The target was proteasome assembly chaperone 3, from Aculeata.

Target sequence: MTERSCGIVTNGHHTDIVLRPYSNRTLLIVTHFKKFGTLLMINRESSVNGYSSDVFTIKTLFGSDNNDIHVAARYIAQELNIEKPLLLSIALKDYNVKTLKSIVATVNQIKSW

Starting minibinder: MSEIKKIKEEIKKVKSEKIKELLEILMEVLSEDDDEELEDMVVDILDKSKKGKNKGFIDAIEKVLQKFFEKLMKAPRKDD

Computed backbone of the complex, before any changes:
Amino acid sequence: MTERSCGIVTNGHHTDIVLRPYSNRTLLIVTHFKKFGTLLMINRESSVNGYSSDVFTIKTLFGSDNNDIHVAARYIAQELNIEKPLLLSIALKDYNVKTLKSIVATVNQIKSW
Amino acid sequence: MSEIKKIKEEIKKVKSEKIKELLEILMEVLSEDDDEELEDMVVDILDKSKKGKNKGFIDAIEKVLQKFFEKLMKAPRKDD
Repeated sequence: MTERSCGIVTNGHHTDIVLRPYSNRTLLIVTHFKKFGTLLMINRESSVNGYSSDVFTIKTLFGSDNNDIHVAARYIAQELNIEKPLLLSIALKDYNVKTLKSIVATVNQIKSW
Repeated sequence: MSEIKKIKEEIKKVKSEKIKELLEILMEVLSEDDDEELEDMVVDILDKSKKGKNKGFIDAIEKVLQKFFEKLMKAPRKDD
């Protein structure tokens, strides 16, 4: 199990990224504030025909709960093509699509699936 | 019976389904990280919750989560 971390600059904001695997889920931290922010649990739903679904169950466990955070969480889970449940800690100044694309591109380079 | 199993039994008594799920996930993660300090903090929170101090319960959970977060952000400092 190998933790990966890095920092990137998006839209003038330094974003810290930590990706940590666990046996039954993956933890991803994405933050502009060095703060916990909102914690979400994200699962990909199975298709009845046996193929992977593009439907995700997103549940806010702690912190602020708004549509922008849920849209970002779905986008992240979809673009990372998650296989295990994703525990997401997210604290961003903005949920601009350019910011999310940069985050996803970085995580796709460091992920192990 | 393991101590983690006892903690999970106490978590099941939490009224909030979101907080119950949060604590269950947190205990699984902390157990896998073998973080006894944070596990003990969760035990203390649950013991205090039984005494009817619900207002401070959420603040205590937030403190555990923030401390967990801070340890993860500083993981490279953990030397052999």

Nothing here was measured in an experiment; structures and binding effects alike were computational predictions.

We began with E32W+L65I. The binder's Glu32 lay against the target's Tyr22 and hydrogen-bonded to its Ser23, while binder Leu65 rested on target Phe36 and Phe62. With these mutations made, the binder was predicted to bind far worse. Trp32 kept only Tyr22, and Ile65 kept both phenylalanines. The bulky indole or the branched isoleucine may have fitted poorly, but their effects couldn't be separated.

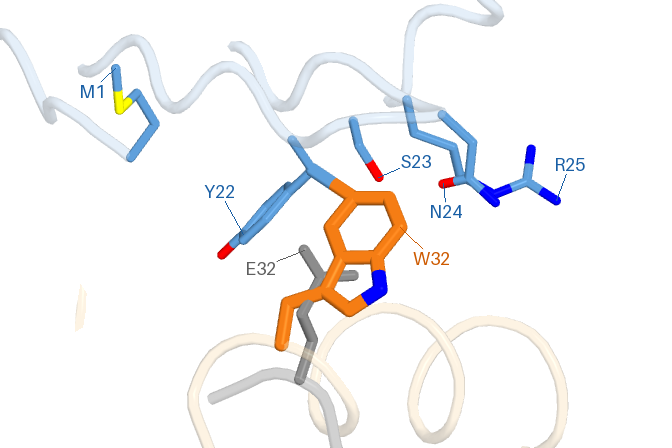
E32W near target Tyr22 and Ser23, with the old side chain gray, the new one orange and target residues blue. The close-ups each come from a single predicted structure, whose polar contacts are dashed; only those that persist from model to model count as bonds in the text.

Next came I19H+E32V+F69Y, again on the starting binder. Ile19 touched target Phe62, Glu32 held target Tyr22 and Ser23, and Phe69 sat among target Ile29, Thr31 and Lys34 through Phe36. Introduced together, these improved predicted binding and gave a new running best. Tyr69 kept most of that packing and hydrogen-bonded to target Asp16, a possible source of the gain. His19 made no steady contact and Val32 gave up Ser23, so those contacts looked dispensable.

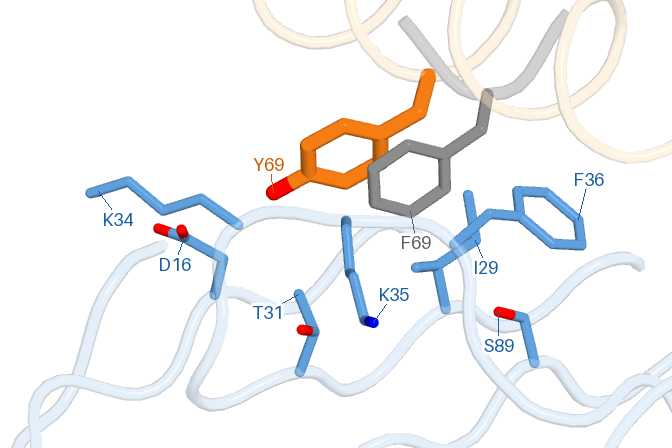
F69Y among target Asp16, Ile29, Thr31, Lys34 and Lys35.

In I58E+F68H, the binder's Ile58 had touched target Phe62, and its Phe68 target Leu27 and Phe36. This variant was expected to bind less avidly than the running best. Glu58 still reached Phe62, but His68 only grazed the target, suggesting that the smaller, polar ring left a hydrophobic patch poorly covered.

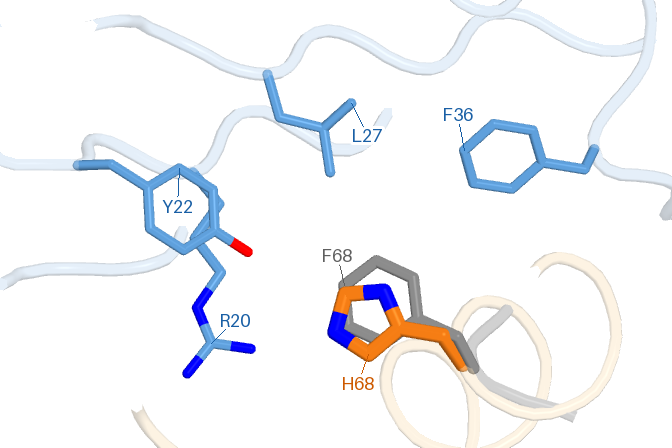
F68H beside target Arg20, Tyr22, Leu27 and Phe36.

L22I+I25D+M73I changed Leu22, on target Phe62; Ile25, on target Met41, Leu61 and Leu87; and Met73, on target Asp16. Modelled recognition of the target deteriorated sharply. Asp25 formed a salt bridge with target Arg25 but left all three hydrophobic partners, and both new isoleucines made only glancing contact. The ion pair probably couldn't repay the lost packing.

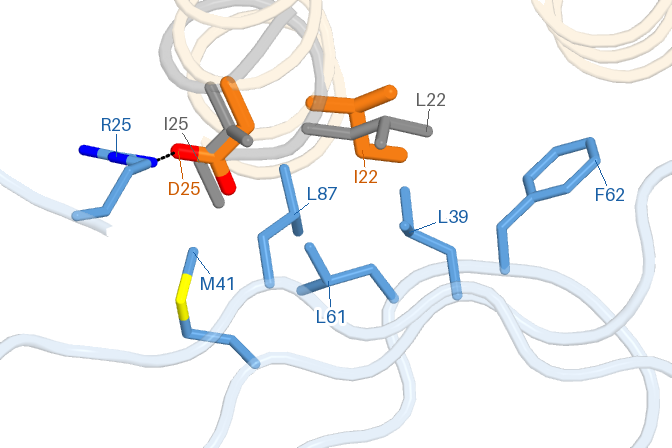
I25D and L22I with target Arg25, Met41, Leu61, Phe62 and Leu87.

I58D alone replaced the binder's isoleucine against target Phe62. With this mutation, the binder was predicted to bind about equally well. Asp58 still touched the ring, so this position may have been exposed enough to keep a charge in water.

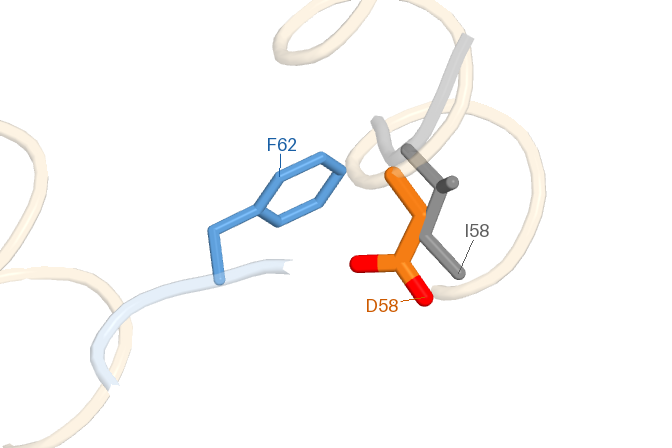
I58D beside target Phe62.

L22I+I58F altered two binder residues that both leaned on target Phe62. When introduced, the pair had essentially no effect on computed binding. Phe58 kept that contact, while Ile22 merely brushed target Leu61. An extra aromatic ring brought no evident advantage in this combination.

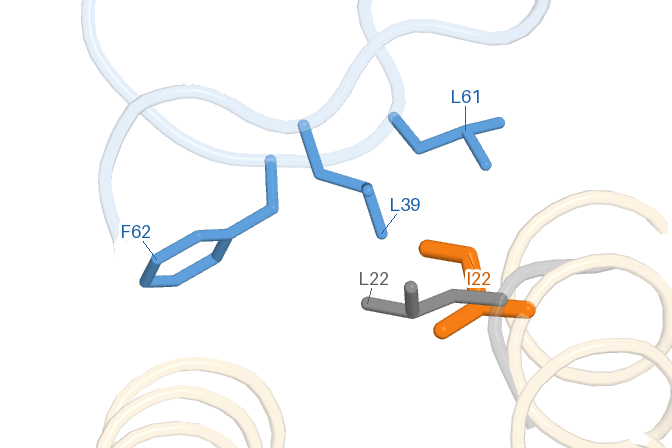
L22I near target Leu39, Leu61 and Phe62.

L22I+I25L swapped isomers at Leu22, on target Phe62, and Ile25, on target Met41, Leu61 and Leu87. The variant was expected to bind about as well as the running best. Ile22 again made little contact, but Leu25 kept Met41 and Leu87 and reached target Arg25. With L22I tolerated twice, the earlier large loss more likely came from I25D or M73I.

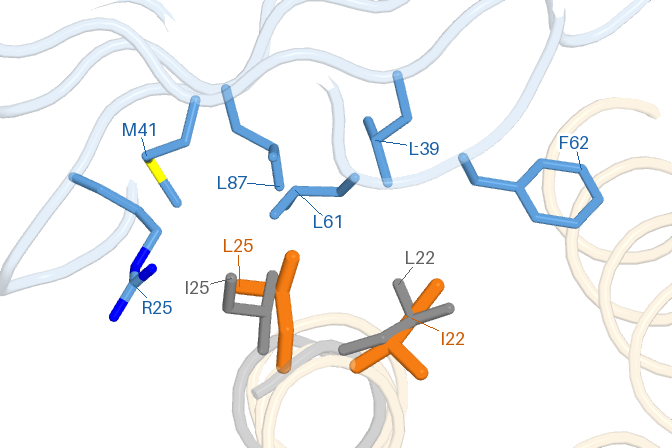
I25L and L22I with target Arg25, Met41, Leu61, Phe62 and Leu87.

Then came M1Q+V29M. The binder's Met1 had no steady contact, and its Val29 lay against target Tyr22, with a backbone hydrogen bond to it. Predicted recognition improved, and this design became the running best. Met29 kept the bond and extended to target Leu27 and Leu87. Since Gln1 also lacked a partner, the likelier cause was methionine's long, flexible chain reaching hydrophobic surface that valine couldn't.

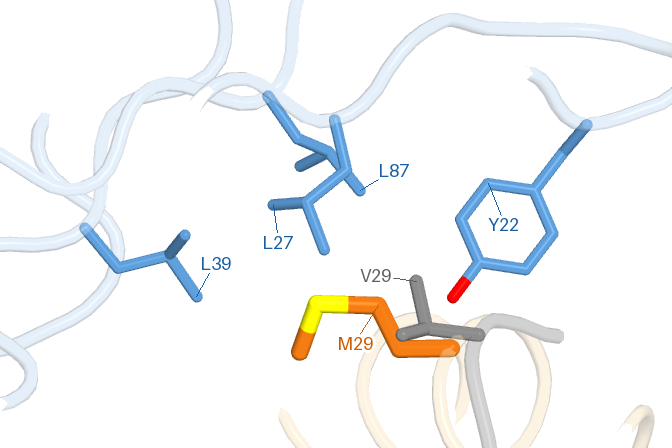
V29M among target Tyr22, Leu27, Leu39 and Leu87.

In L65V+Q66D, Leu65 had covered target Phe36 and Phe62, while Gln66 touched target Lys35 and hydrogen-bonded to the backbone on either side, at Lys34 and Phe36. With both mutations made, the binder was predicted to bind worse. Val65 kept its partners, Asp66 kept only the Phe36 bond, and binder Ile58 and Glu62 came off target Phe62. The shorter side chains probably loosened this helix's fit.

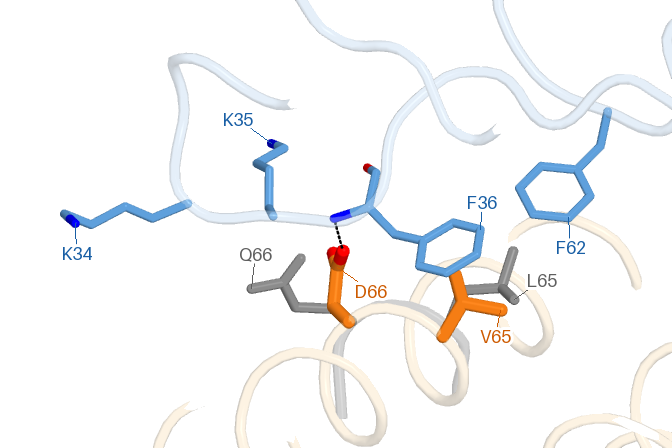
Q66D and L65V with target Lys34, Lys35, Phe36 and Phe62.

I11E+F68Y changed Ile11, which had no steady target contact, and Phe68, on target Leu27 and Phe36. Introducing them greatly impaired computed binding. Tyr68 traded that packing for a hydrogen bond to target Tyr22, and binder Met29 lost both Tyr22 and Leu27. The hydroxyl seemed to disturb a shared hydrophobic site, although Glu11 might also have harmed the binder's fold.

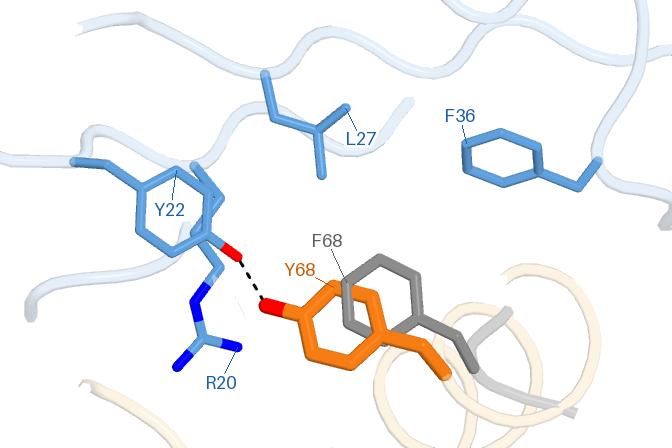
F68Y beside target Arg20, Tyr22, Leu27 and Phe36.

E62R+Y69E+K78W followed. The binder's Glu62 touched target Phe62; Tyr69 bonded to target Asp16 and nestled among target Ile29, Thr31 and Lys34 through Phe36; and Lys78 skimmed target Arg4 and Ser5. The variant was expected to bind far less avidly than the running best. The binder shifted, Arg62 had no steady partner, and Trp78 hardly met the target. Glu69 lost most of the ring's packing and put a negative charge beside Asp16, making it the leading suspect.

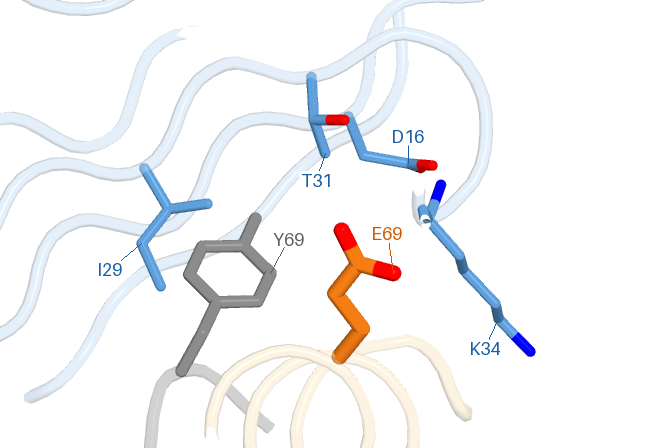
Y69E near target Asp16, Ile29, Thr31 and Lys34, with the old binder laid onto the new pose.

In L22I+E28F+D79S, Leu22 had touched target Leu61 and Phe62, Glu28 formed a salt bridge with target Arg25, and Asp79 had no steady partner. Modelled recognition continued roughly unaltered. Ile22 made light contact, Ser79 stayed free, and Phe28 lay against target Tyr22, Asn24 and Arg25. That packing may have offset the lost salt bridge.

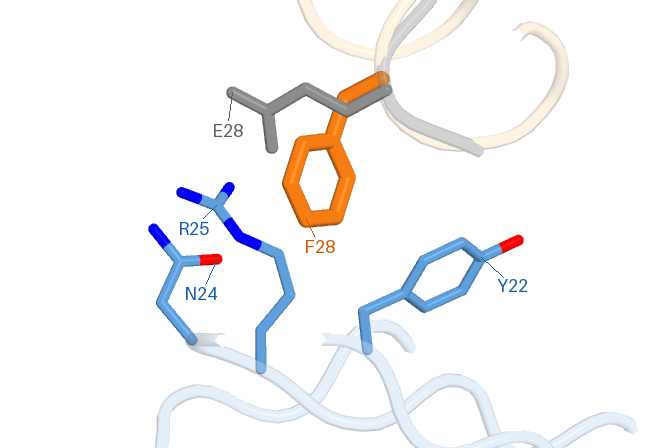
E28F beside target Tyr22, Asn24 and Arg25.

F68H then appeared alone, replacing the binder's ring on target Leu27 and Phe36. With this single mutation, the binder was predicted to bind far worse. His68 hydrogen-bonded to target Tyr22 instead, while binder Met29 lost its own Tyr22 bond and its contact with target Leu87. As with tyrosine, a polar contact seemed a poor exchange for hydrophobic packing.

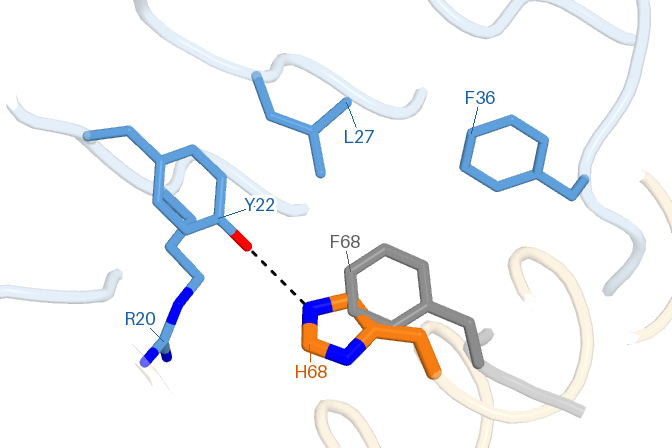
F68H with target Arg20, Tyr22, Leu27 and Phe36.

F68W changed the same phenylalanine, on target Leu27 and Phe36. When introduced, it severely impaired predicted binding. Trp68 kept both partners and added target Ile29, so its own contacts didn't explain the loss. But binder Leu22 left target Phe62 and binder Tyr69 left target Thr31, hinting that the larger ring disturbed the wider fit.

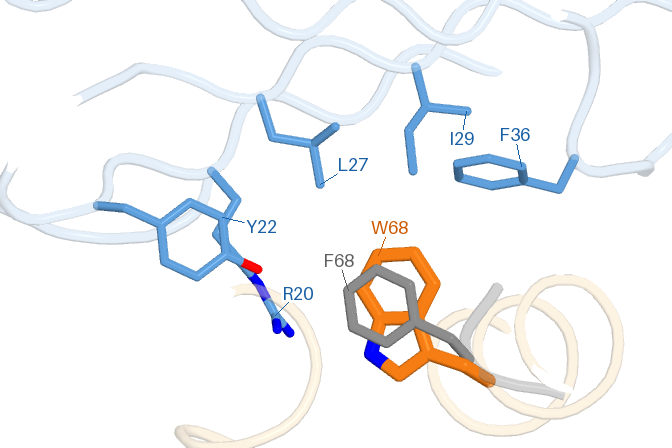
F68W among target Tyr22, Leu27, Ile29 and Phe36.

K78R+D79N lay near the binder's C-terminus, where Lys78 grazed target Arg4 and Ser5 and Asp79 had no partner. The variant was expected to bind about as well as the running best. Neither new residue made steady contact, which probably explained the indifference.

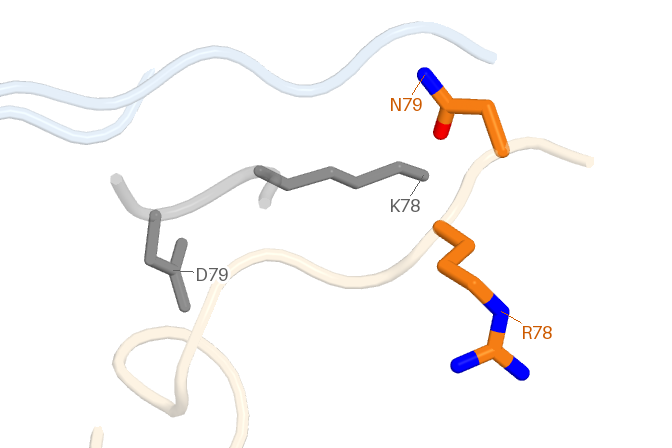
K78R and D79N, with the old binder laid onto the new pose and no target residue close enough to draw.

M29W replaced the binder methionine that touched target Leu27 and Leu87 and bonded through its backbone to target Tyr22. Computed recognition deteriorated greatly. Trp29 touched all three plus target Phe36, but the hydrogen bond disappeared, binder Phe68 lost Phe36, and binder Ile25 lost target Leu61. The rigid indole apparently gained contacts at its neighbours' expense.

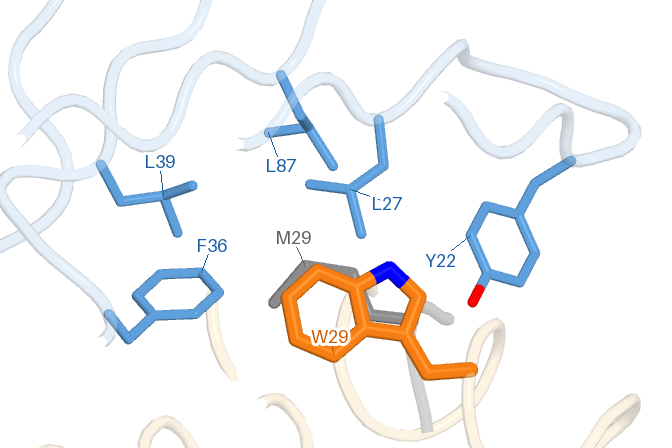
M29W among target Tyr22, Leu27, Phe36 and Leu87.

I58L returned to the binder's isoleucine on target Phe62. With this mutation made, the binder was predicted to bind about equally well. Leu58 kept the contact, again suggesting a permissive position.

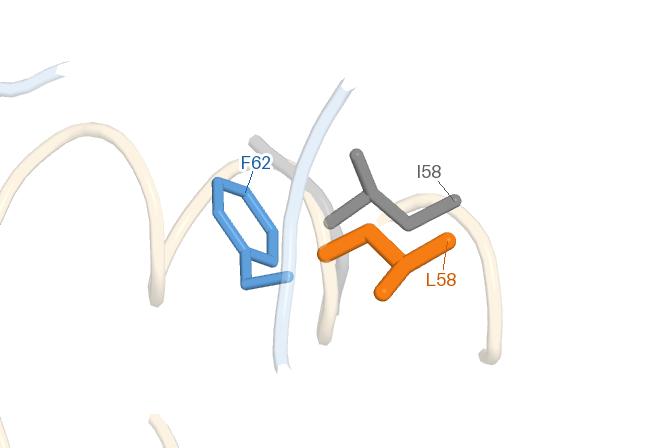
I58L beside target Phe62.

In V32E+Q66A+F68H, Val32 had touched target Met1 and Tyr22, Gln66 held target Lys34 through Phe36, and Phe68 covered target Leu27 and Phe36. Together, these mutations impaired modelled binding. Glu32 regained its hydrogen bonds to target Ser23, but Ala66 had no steady contact. His68 kept Phe36 and bonded to Tyr22, while binder Met29 lost Tyr22 and Leu27. The restored bonds apparently couldn't make up for these losses.

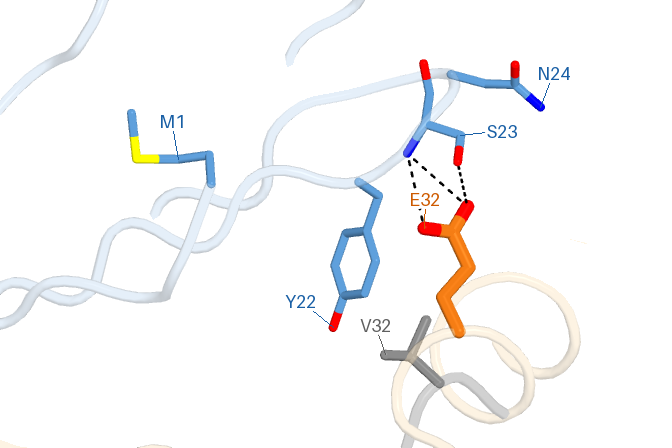
V32E near target Met1, Tyr22, Ser23 and Asn24.

P76I replaced a binder proline with no steady target contact. The variant was expected to bind more avidly than the running best, and took its place. Ile76 settled against target Glu3, Ser5 and Val18, and binder Leu72 gained Glu3 and Val18, although binder Tyr69 lost its bond to target Asp16. Isoleucine probably extended the interface, and removing proline may also have steadied the helix.

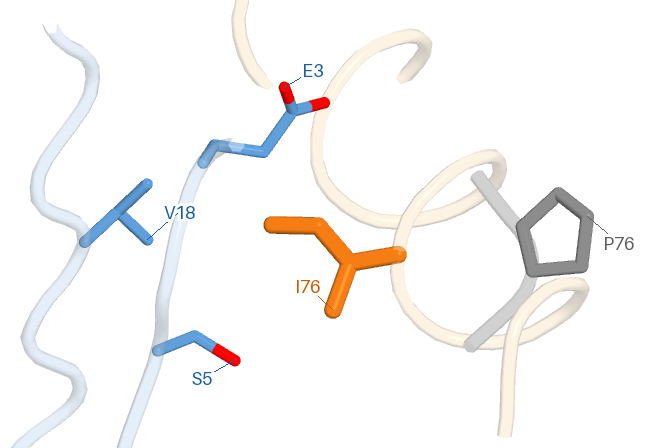
P76I with target Glu3, Ser5 and Val18, the old binder laid onto the new pose.

That design, carrying M1Q+I19H+V29M+E32V+F69Y+P76I, was the best overall. It had a confidently modelled interface and was predicted to bind far better than the starting binder.

Final sequence: QSEIKKIKEEIKKVKSEKHKELLEILMEMLSVDDDEELEDMVVDILDKSKKGKNKGFIDAIEKVLQKFYEKLMKAIRKDD

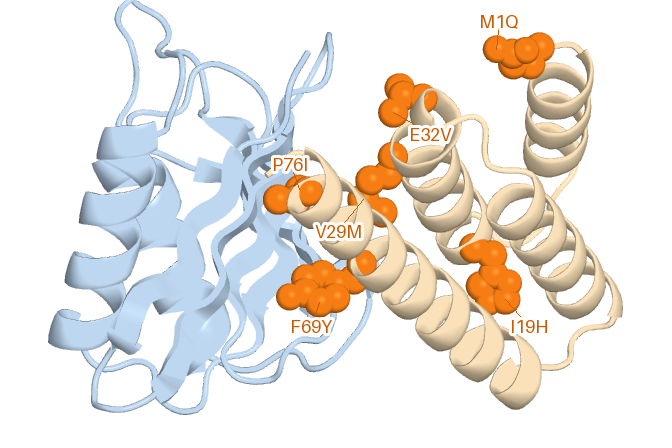
The whole final complex, with the target pale blue, the binder pale orange and side chains that differ from the start as orange spheres.

So what did this target want? The predictions favored two helices laying closely fitted hydrophobic side chains across its strands and neighbouring loops. On one binder helix, that meant isoleucine or leucine at 25, against target Met41 and Leu87, and flexible methionine at 29, reaching target Leu27. On the other, it meant phenylalanine at 68, an aromatic ring at 69, and isoleucine at 76 against target Val18, the only gain traced to a single mutation. Keeping binder Leu65 and Gln66 around target Phe36 was also favored, though neither was changed alone.

Binder position 58 accepted varied chemistry, and 22, 28, 78 and 79 tolerated what was tried. The predictions argued against tryptophan at 29 or 68 and polar rings at 68, and, less certainly because other mutations came along, against acidic residues at 25 or 69 and tryptophan at 32. Extra contacts and hydrogen bonds were not enough when they came at the expense of the central hydrophobic packing.